Binding a TerB family protein with a nanobody

On this target, greasy leucine, methionine and isoleucine side chains lie among charged and polar ones, across helices and loops. A binder has to cover the nonpolar surface without stranding the charges. The target is a TerB family tellurite resistance protein from Cytophagales, possibly a single domain of it. All structures and effects on binding below come from computer prediction, not laboratory measurement.

Target sequence: MKFENRDIFEQIGTLFYAIAAEQHVKPLEVAELKMLISRDWLPRNLDQTKSFVSDETHFILTTLDTLQAAETPARAAFNQFVGFYKLHPEVFTSDLTQRILDTARDITRIFRADNPLDNANLVALKALFSPENVNS

Starting nanobody: QVQLVETGGGLVQAGGSLRLSCAASGNIFDFDIDGWFRQAPGKQRELVAAITEDGNTVYADSVKGRFTISRDNTKGSVYLQMNSLKPEDTAVYYCAASNLRRRRGSGLYWGRGTQVTVSS

Computed backbone of the complex, before any changes:
């Protein structure tokens, strides 16, 4: 069964919300998160690996608003992304998963709450995207 | 120290237009993204528009087709042309900029905001 680009990028937005929300959930953090995502995900003329169109970025950004308005728990959002990935790993190319990891690292760095567990989400994501998991 | 300064806010009737400007004071900055945000009373601050140094843009659904973000690459100044204004556009508008790609630290630079009031 095929998924629209909207479905895929809404799940990516769900993941980014989960990472940022686990640290702090404040209006200013959402604004800063949106700027970081816009920087990383808007297309660039000289960067062929970042060829996503602005509509995909828009799907990520609007998902953040929806999840914040619903006060979605960060753990539930994280588990939602993991479940989607495990069911449909084929829609996530290696370039896409690397781009997701790069942005997740930036979110963790910027929104750090000085919690010793700040890297737990990155460890979980690296394990999830491992080639061994794809082979199963 | 560098400050972002917004100008161009004010009172305007519905259907009117305003042009907001954002300029950095102090040292020359090489920002990789600039944005306009707004916050109405009792609401969360929302992204209105953003523009990368390469000129790529994103807009909130509520302003698409009415607002245009632009950037003067020579100065790094950022503008928001706001047309067909509605009372729902009433908010404090904030300029924001980032050099997250090139900075050791984190976070955004924010302006102090400019009030936009749209009367019916």
């Amino acid at each position: 069964m095929k998924f629209e680009n909207r479905d895929i990028f809404e799940q990516i937005g769900t993941l980014f919300y989960a990472i940022a929300a686990e640290q702090h959930v404040k209006p200013l953090e959402v604004a800063e998160l949106k700027m970081l995502i816009s920087r990383d995900w808007l297309p660039r003329n000289l960067d062929q690996t970042k060829s996503f169109v602005s509509d995909e970025t828009h799907f990520i950004l609007t998902t953040l608003d929806t999840l914040q308005a619903a006060e979605t728990p960060a753990r539930a959002a994280f588990n939602q992304f993991v479940g989607f990935y495990k069911l449909h790993p084929e829609v996530f190319t290696s370039d896409l998963t690397q781009r997701i990891l790069d942005t997740a690292r930036d979110i963790t760095r910027i929104f750090r709450a000085d919690n010793p567990l700040d890297n737990a989400n990155l460890v979980a994501l690296k394990a999830l995207f491992s080639p061994e998991n794809v082979n199963s | 120290q560098v400050q972002l300064v917004e100008t161009g806010g004010g009172l305007v009737q519905a259907g009117g237009s305003l042009r907001l400007s954002c300029a950095a004071s102090g040292n020359i900055f090489d920002f990789d993204i600039d944005g306009w945000f707004r916050q109405a009373p009792g609401k969360q601050r929302e992204l209105v528009a953003a523009i990368t140094e390469d000129g790529n843009t994103v807009y909130a659904d509520s302003v698409k087709g009415r607002f245009t973000i632009s950037r003067d690459n020579t100065k790094g100044s950022v503008y928001l042309q706001m047309n067909s204004l509605k009372p729902e556009d009433t908010a404090v508008y904030y300029c924001a900029a980032s050099n997250l790609r090139r900075r050791r630290g984190s976070g955004l630079y924010w302006g102090r905001g400019t009030q936009v009031t749209v009367s019916s």

Numbering runs sequentially along each chain, not by an antibody scheme. Residues belong to the binder unless marked as the target's. Each mutant is built on and compared with the incumbent, the best design so far.

1. G35I+T52I+S106W. G35 in CDR1 grazes target M35, T52 in CDR2 rests on target L42, and S106 in CDR3 skims target R109 and I110. Are these edits predicted to be tolerated without loss of affinity? Result: No, much affinity is lost. The mutant has no reliable placement on the target. Three larger side chains may crowd the interface, but none can be singled out.

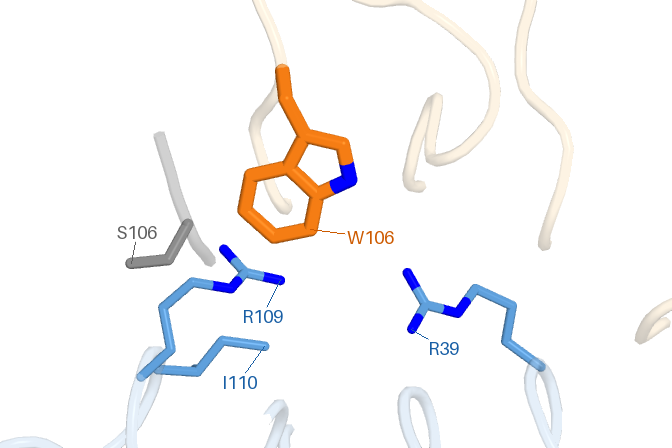
S106W, laid onto the earlier design's pose, near target R39, R109 and I110, with the old side chain gray, the new one orange and target residues blue. Only one of the repeated predictions is pictured each time, with dashes for its possible hydrogen bonds; the text counts only contacts that most of the models share.

2. S98F. S98 in CDR3 makes no lasting contact with the target. Is this mutant predicted to be a stronger binder than the incumbent? Result: No, far weaker. No dependable pose emerges, so perhaps the ring is hard to accommodate among its present neighbours.

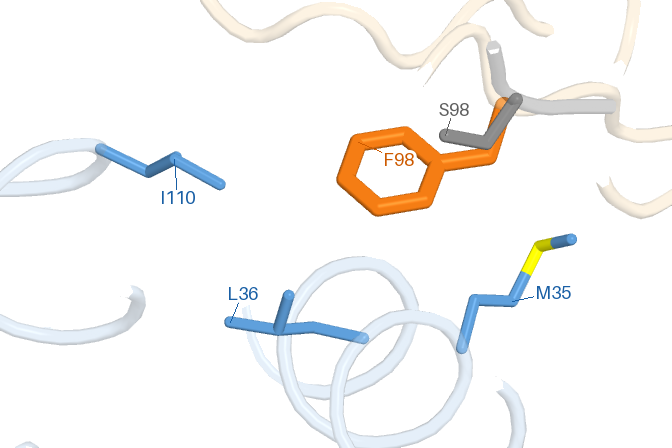
S98F with target M35, L36 and I110.

3. D54E+S98F+L108F. D54 in CDR2 brushes target R44, S98 has no steady partner, and L108 in CDR3 lies against target E32 and M35. How is this mutant predicted to rank against the incumbent? Result: Above it, and all three edits carry forward. F98 meets target L36 and R39, F108 adds target F111, and E54 only skims the target's P43 to L46 stretch. Framework W110 gains a hydrogen bond to target E32, while L47 leaves target K34 and L100 leaves target L36. The rings plausibly cover the nonpolar patch together. Since S98F fares badly alone, it seems to need one or both companion edits.

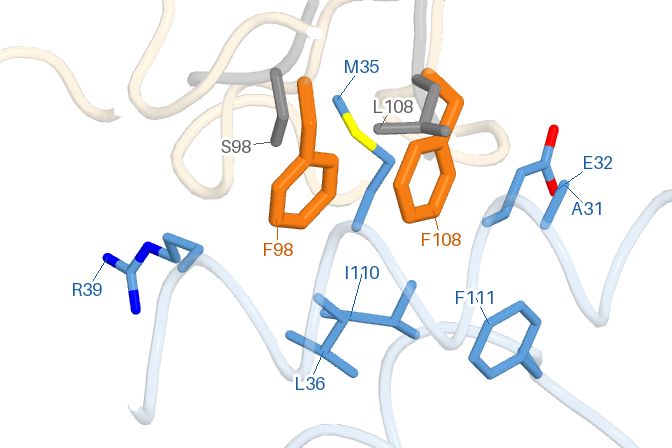
L108F and S98F with target A31, E32, M35, L36, R39, I110 and F111.

4. A50N. A50 in CDR2 just reaches target S38. Does this mutant represent a predicted improvement in binding? Result: No, a large regression. The complex cannot be modelled with confidence. Asparagine could pair with a serine hydroxyl, but the larger, polar group may not settle in these surroundings.

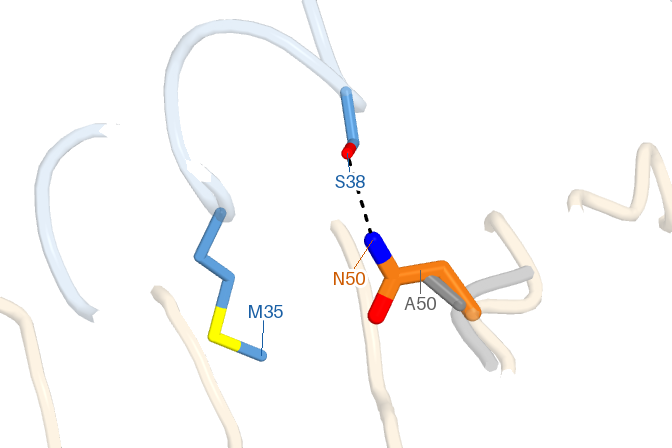
A50N with target M35 and S38.

5. T52I+T57E+R103Y. T52 sits against target L42, T57 in CDR2 grazes target L42, S51 and F52, and R103 in CDR3 brushes target R109. Are these edits expected to render the binder less effective? Result: Yes, far less effective, with no trustworthy pose. T52I now features in two poor mutants, but never alone. The new charge at 57 or the lost one at 103 could also be responsible.

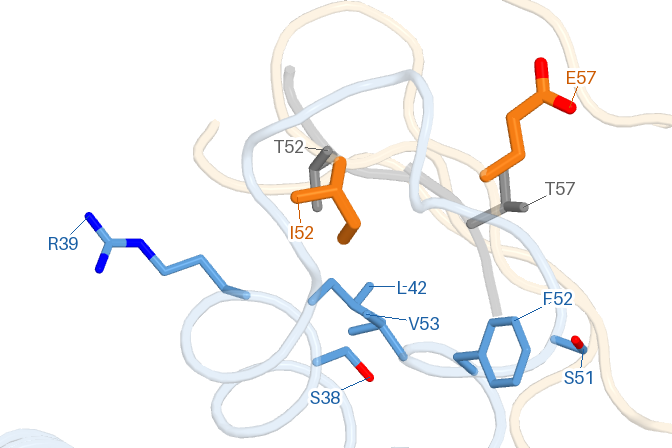
T52I and T57E with target S38, R39, L42, S51, F52 and V53.

6. D32W+G35W. D32 in CDR1 lies against target R39 and forms a salt bridge with it, while G35 hardly meets target M35. Is the pair tolerated without loss of predicted affinity? Result: No, affinity falls steeply. The binding geometry becomes uncertain. Removing the acid and crowding the glycine's position are both plausible causes.

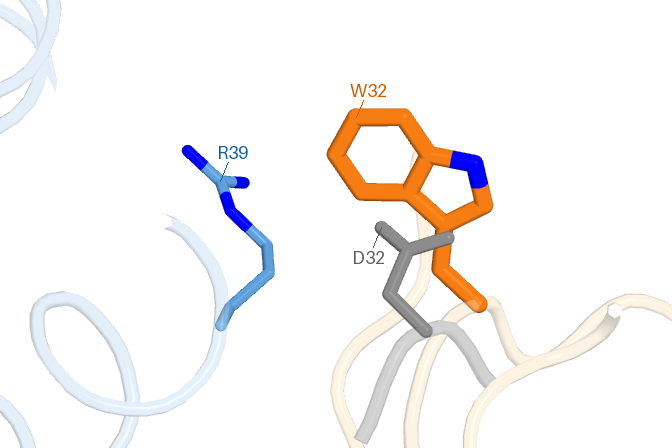
D32W with target R39.

7. F98Y. F98 nestles against target L36 and R39. Is this mutant a stronger predicted binder than the incumbent? Result: No, much weaker. The binder shifts, leaving Y98 against target I110 instead. F108 trades target F111 for I110, N56 loses target P43, and V58 loses target L61. The added hydroxyl probably suits this largely nonpolar spot poorly, displacing contacts as far away as CDR2.

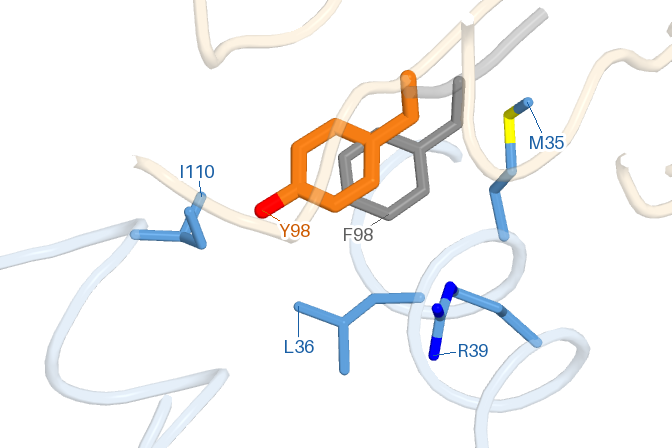
F98Y with target M35, L36, R39 and I110.

8. V58N. V58 in CDR2 presses against target L42 and L61. Where does this mutant rank against the incumbent in predicted binding? Result: Far below it. No credible pose is found. An amide between two leucines would likely give up its water without gaining a hydrogen-bond partner.

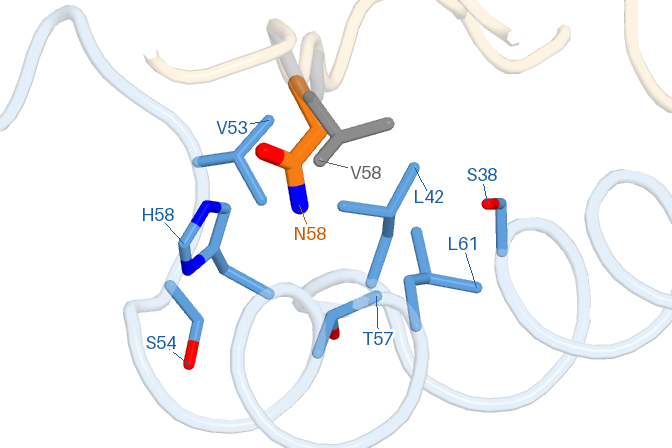
V58N, laid onto the earlier design's pose, with target S38, L42, V53, S54, T57, H58 and L61.

9. D32A. D32 holds target R39 through close contact and a salt bridge. Is the mutant expected to improve binding? Result: No, it is a major regression. A32 still touches target R39, but the salt bridge is gone. This single edit suggests that the charge matters and that contact alone cannot replace it.

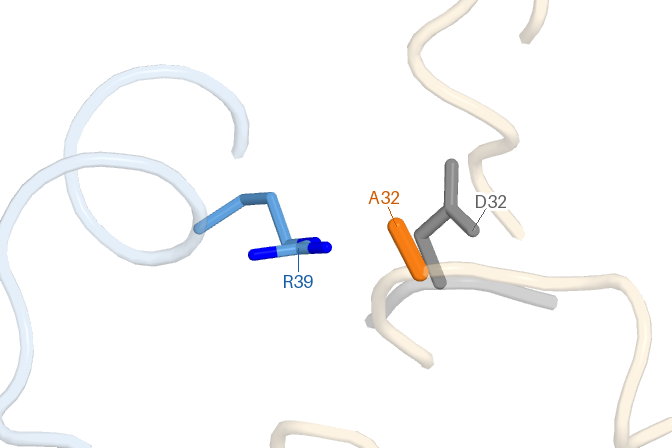
D32A with target R39.

10. I33L. I33 in CDR1 fits against target M35, S38 and R39. Does the edit make the binder less effective in the prediction? Result: Yes, much less effective. L33 keeps target M35 and S38 but loses R39. A96 gains target M35, while F108 parts from target F111. Leucine and isoleucine are the same size, so shape is the likely cause, with the branch moved farther from the backbone.

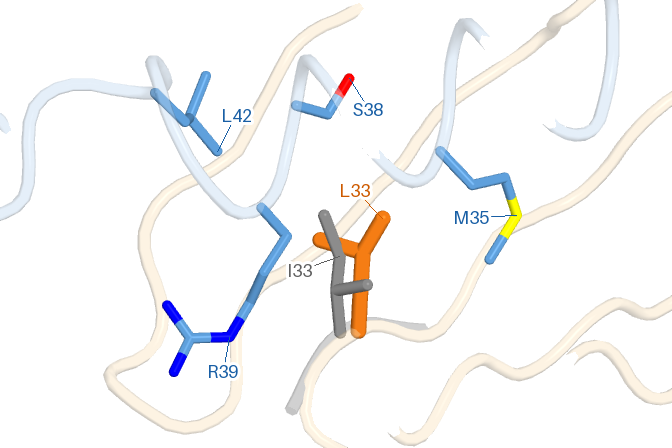
I33L with target M35, S38, R39 and L42.

11. I33V. The same isoleucine, touching target M35, S38 and R39, is shortened by one carbon. Is this tolerated without loss of computed affinity? Result: Yes, and affinity even improves, making this the incumbent. V33 retains target M35 and R39, and F98 now reaches target M35 too. Valine keeps the branching near the backbone that leucine lacks, and its smaller size may let neighbours settle closer.

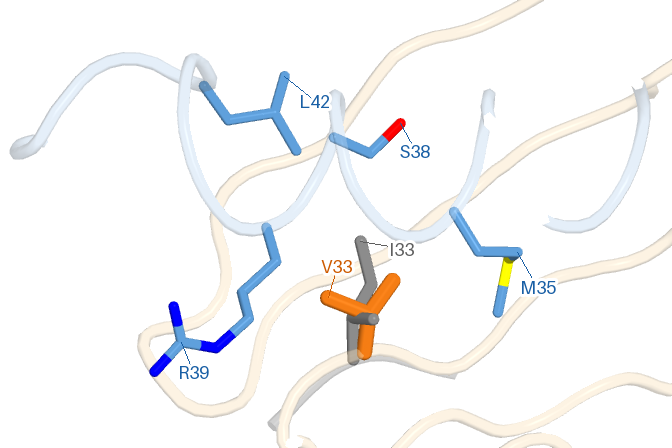
I33V with target M35, S38, R39 and L42.

12. G107S. G107 in CDR3 has no consistent target contact. Is this mutant modelled as a stronger binder than the incumbent? Result: No, about equivalent, so glycine stays. S107 only brushes target I110, apparently too lightly to matter.

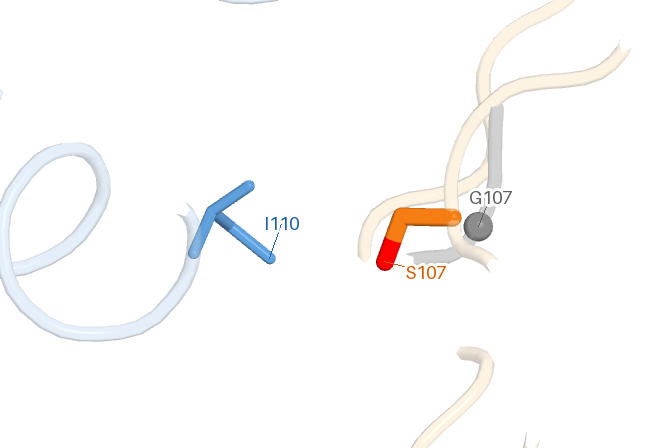
G107S with target I110.

13. V58T+F98Y. V58 contacts target L42, H58 and L61, and F98 lies against target M35, L36 and I110. How should this mutant be ranked against the incumbent in predicted binding? Result: Well below it, by a large margin and without a reliable pose. Both edits put hydroxyls into mostly nonpolar contacts. F98Y is already costly alone, so the effect of V58T remains unknown.

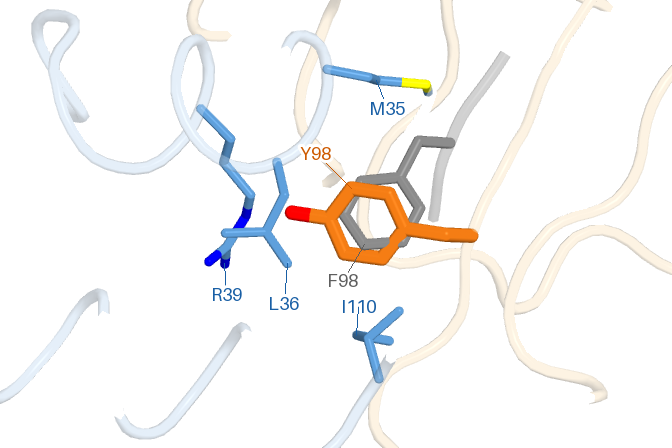
F98Y with target M35, L36, R39 and I110.

14. A50N+N56G. A50 grazes target S38, while N56 in CDR2 rests on target L42 and hydrogen-bonds to the backbone of target P43. Does the pair represent an improvement in modelled binding? Result: Yes, an improvement, and both edits are kept. N50 sits against target S38 and hydrogen-bonds to it, whereas G56 only skims target L42 and P43. Framework R45 gains target L28, and W110 gains target M35. Glycine may free CDR2 to seat the asparagine. However, the earlier A50N mutant also lacked V33, so either difference could explain the reversal.

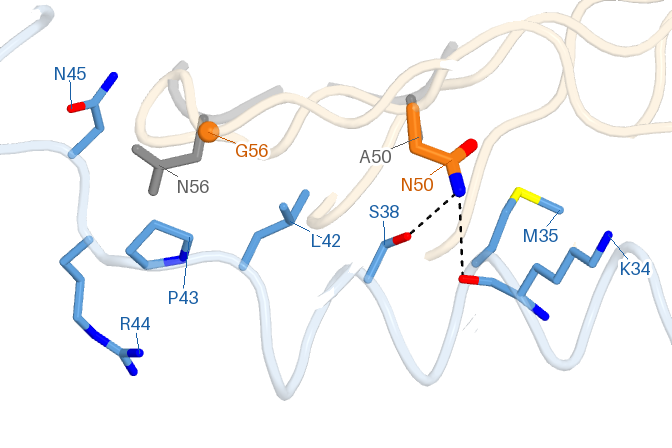
N56G and A50N with target K34, M35, S38, L42, P43, R44 and N45.

15. D32F+L100V+F108L. D32 pairs with target R39, L100 in CDR3 touches target R39 and I110, and F108 spans target E32, M35, I110 and F111. Are these edits predicted to leave the binder less effective? Result: Yes, far less effective. F32 touches target R39 without a salt bridge, V100 loses target I110, and L108 loses target I110 and F111. S106 gains a hydrogen bond to target E32, but R45, A96 and F98 each lose a contact. The missing acid and the reduced nonpolar cover may both contribute.

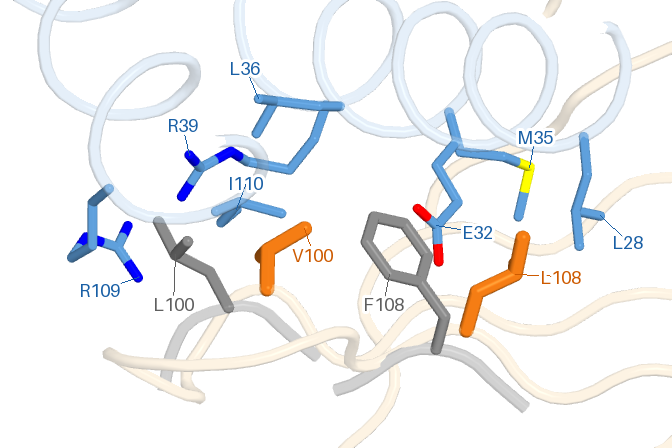
F108L and L100V with target L28, E32, M35, L36, R39, R109 and I110.

16. L100V+F108K. L100 leans on target R39 and I110, and F108 covers target E32, M35, I110 and F111. Is the pair expected to be tolerated without loss of affinity? Result: No, the loss is large. The binder moves, and V100 meets target D106 and I110. K108 keeps target I110 and forms a salt bridge with target E32, but gives up target M35 and F111. N50 also leaves target S38. The new ion pair seemingly cannot repay the lost fit, though neither edit is tested alone.

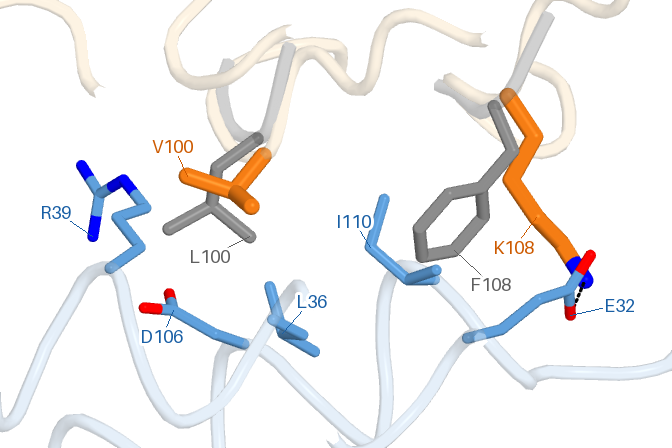
L100V and F108K, with the old binder laid onto the new pose, near target E32, L36, R39, D106 and I110.

The best design overall is mutant 14, which carries I33V+A50N+D54E+N56G+S98F+L108F. It is predicted to bind far better than the starting nanobody, with a confidently modelled interface.

Final nanobody: QVQLVETGGGLVQAGGSLRLSCAASGNIFDFDVDGWFRQAPGKQRELVANITEEGGTVYADSVKGRFTISRDNTKGSVYLQMNSLKPEDTAVYYCAAFNLRRRRGSGFYWGRGTQVTVSS

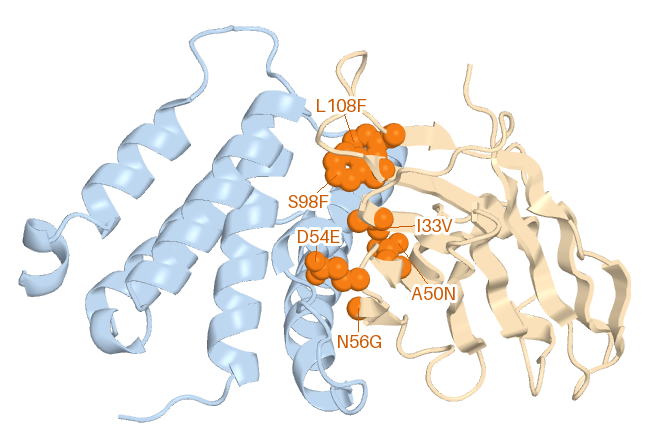
The whole final complex, with the target pale blue, the binder pale orange and side chains that differ from the start as orange spheres.

The predictions favor nonpolar cover for target M35, L36, I110 and F111, supplied by phenylalanines at 98 and 108 together, with L100 alongside. They favor an acid at 32 for target R39, a compact valine at 33 against target M35 and R39, and a nonpolar residue at 58 between target L42 and L61. Asparagine at 50 suits target S38 when accompanied by G56 and V33. The framework also takes part, although these positions are never varied: F37, R45, L47 and W110 line the target's L28 to M35 stretch, D61 hydrogen-bonds to target H58, and K64 pairs with target D55.

The predictions disfavor losing the acid at 32, leucine at 33, asparagine at 58 and tyrosine at 98. Bulk at 35, isoleucine at 52 and replacements for L100 with F108 call for caution, though they are seen only in combinations. Neighbouring side chains are best judged together, since S98F and A50N each fare badly alone yet belong to the design with the best predicted binding.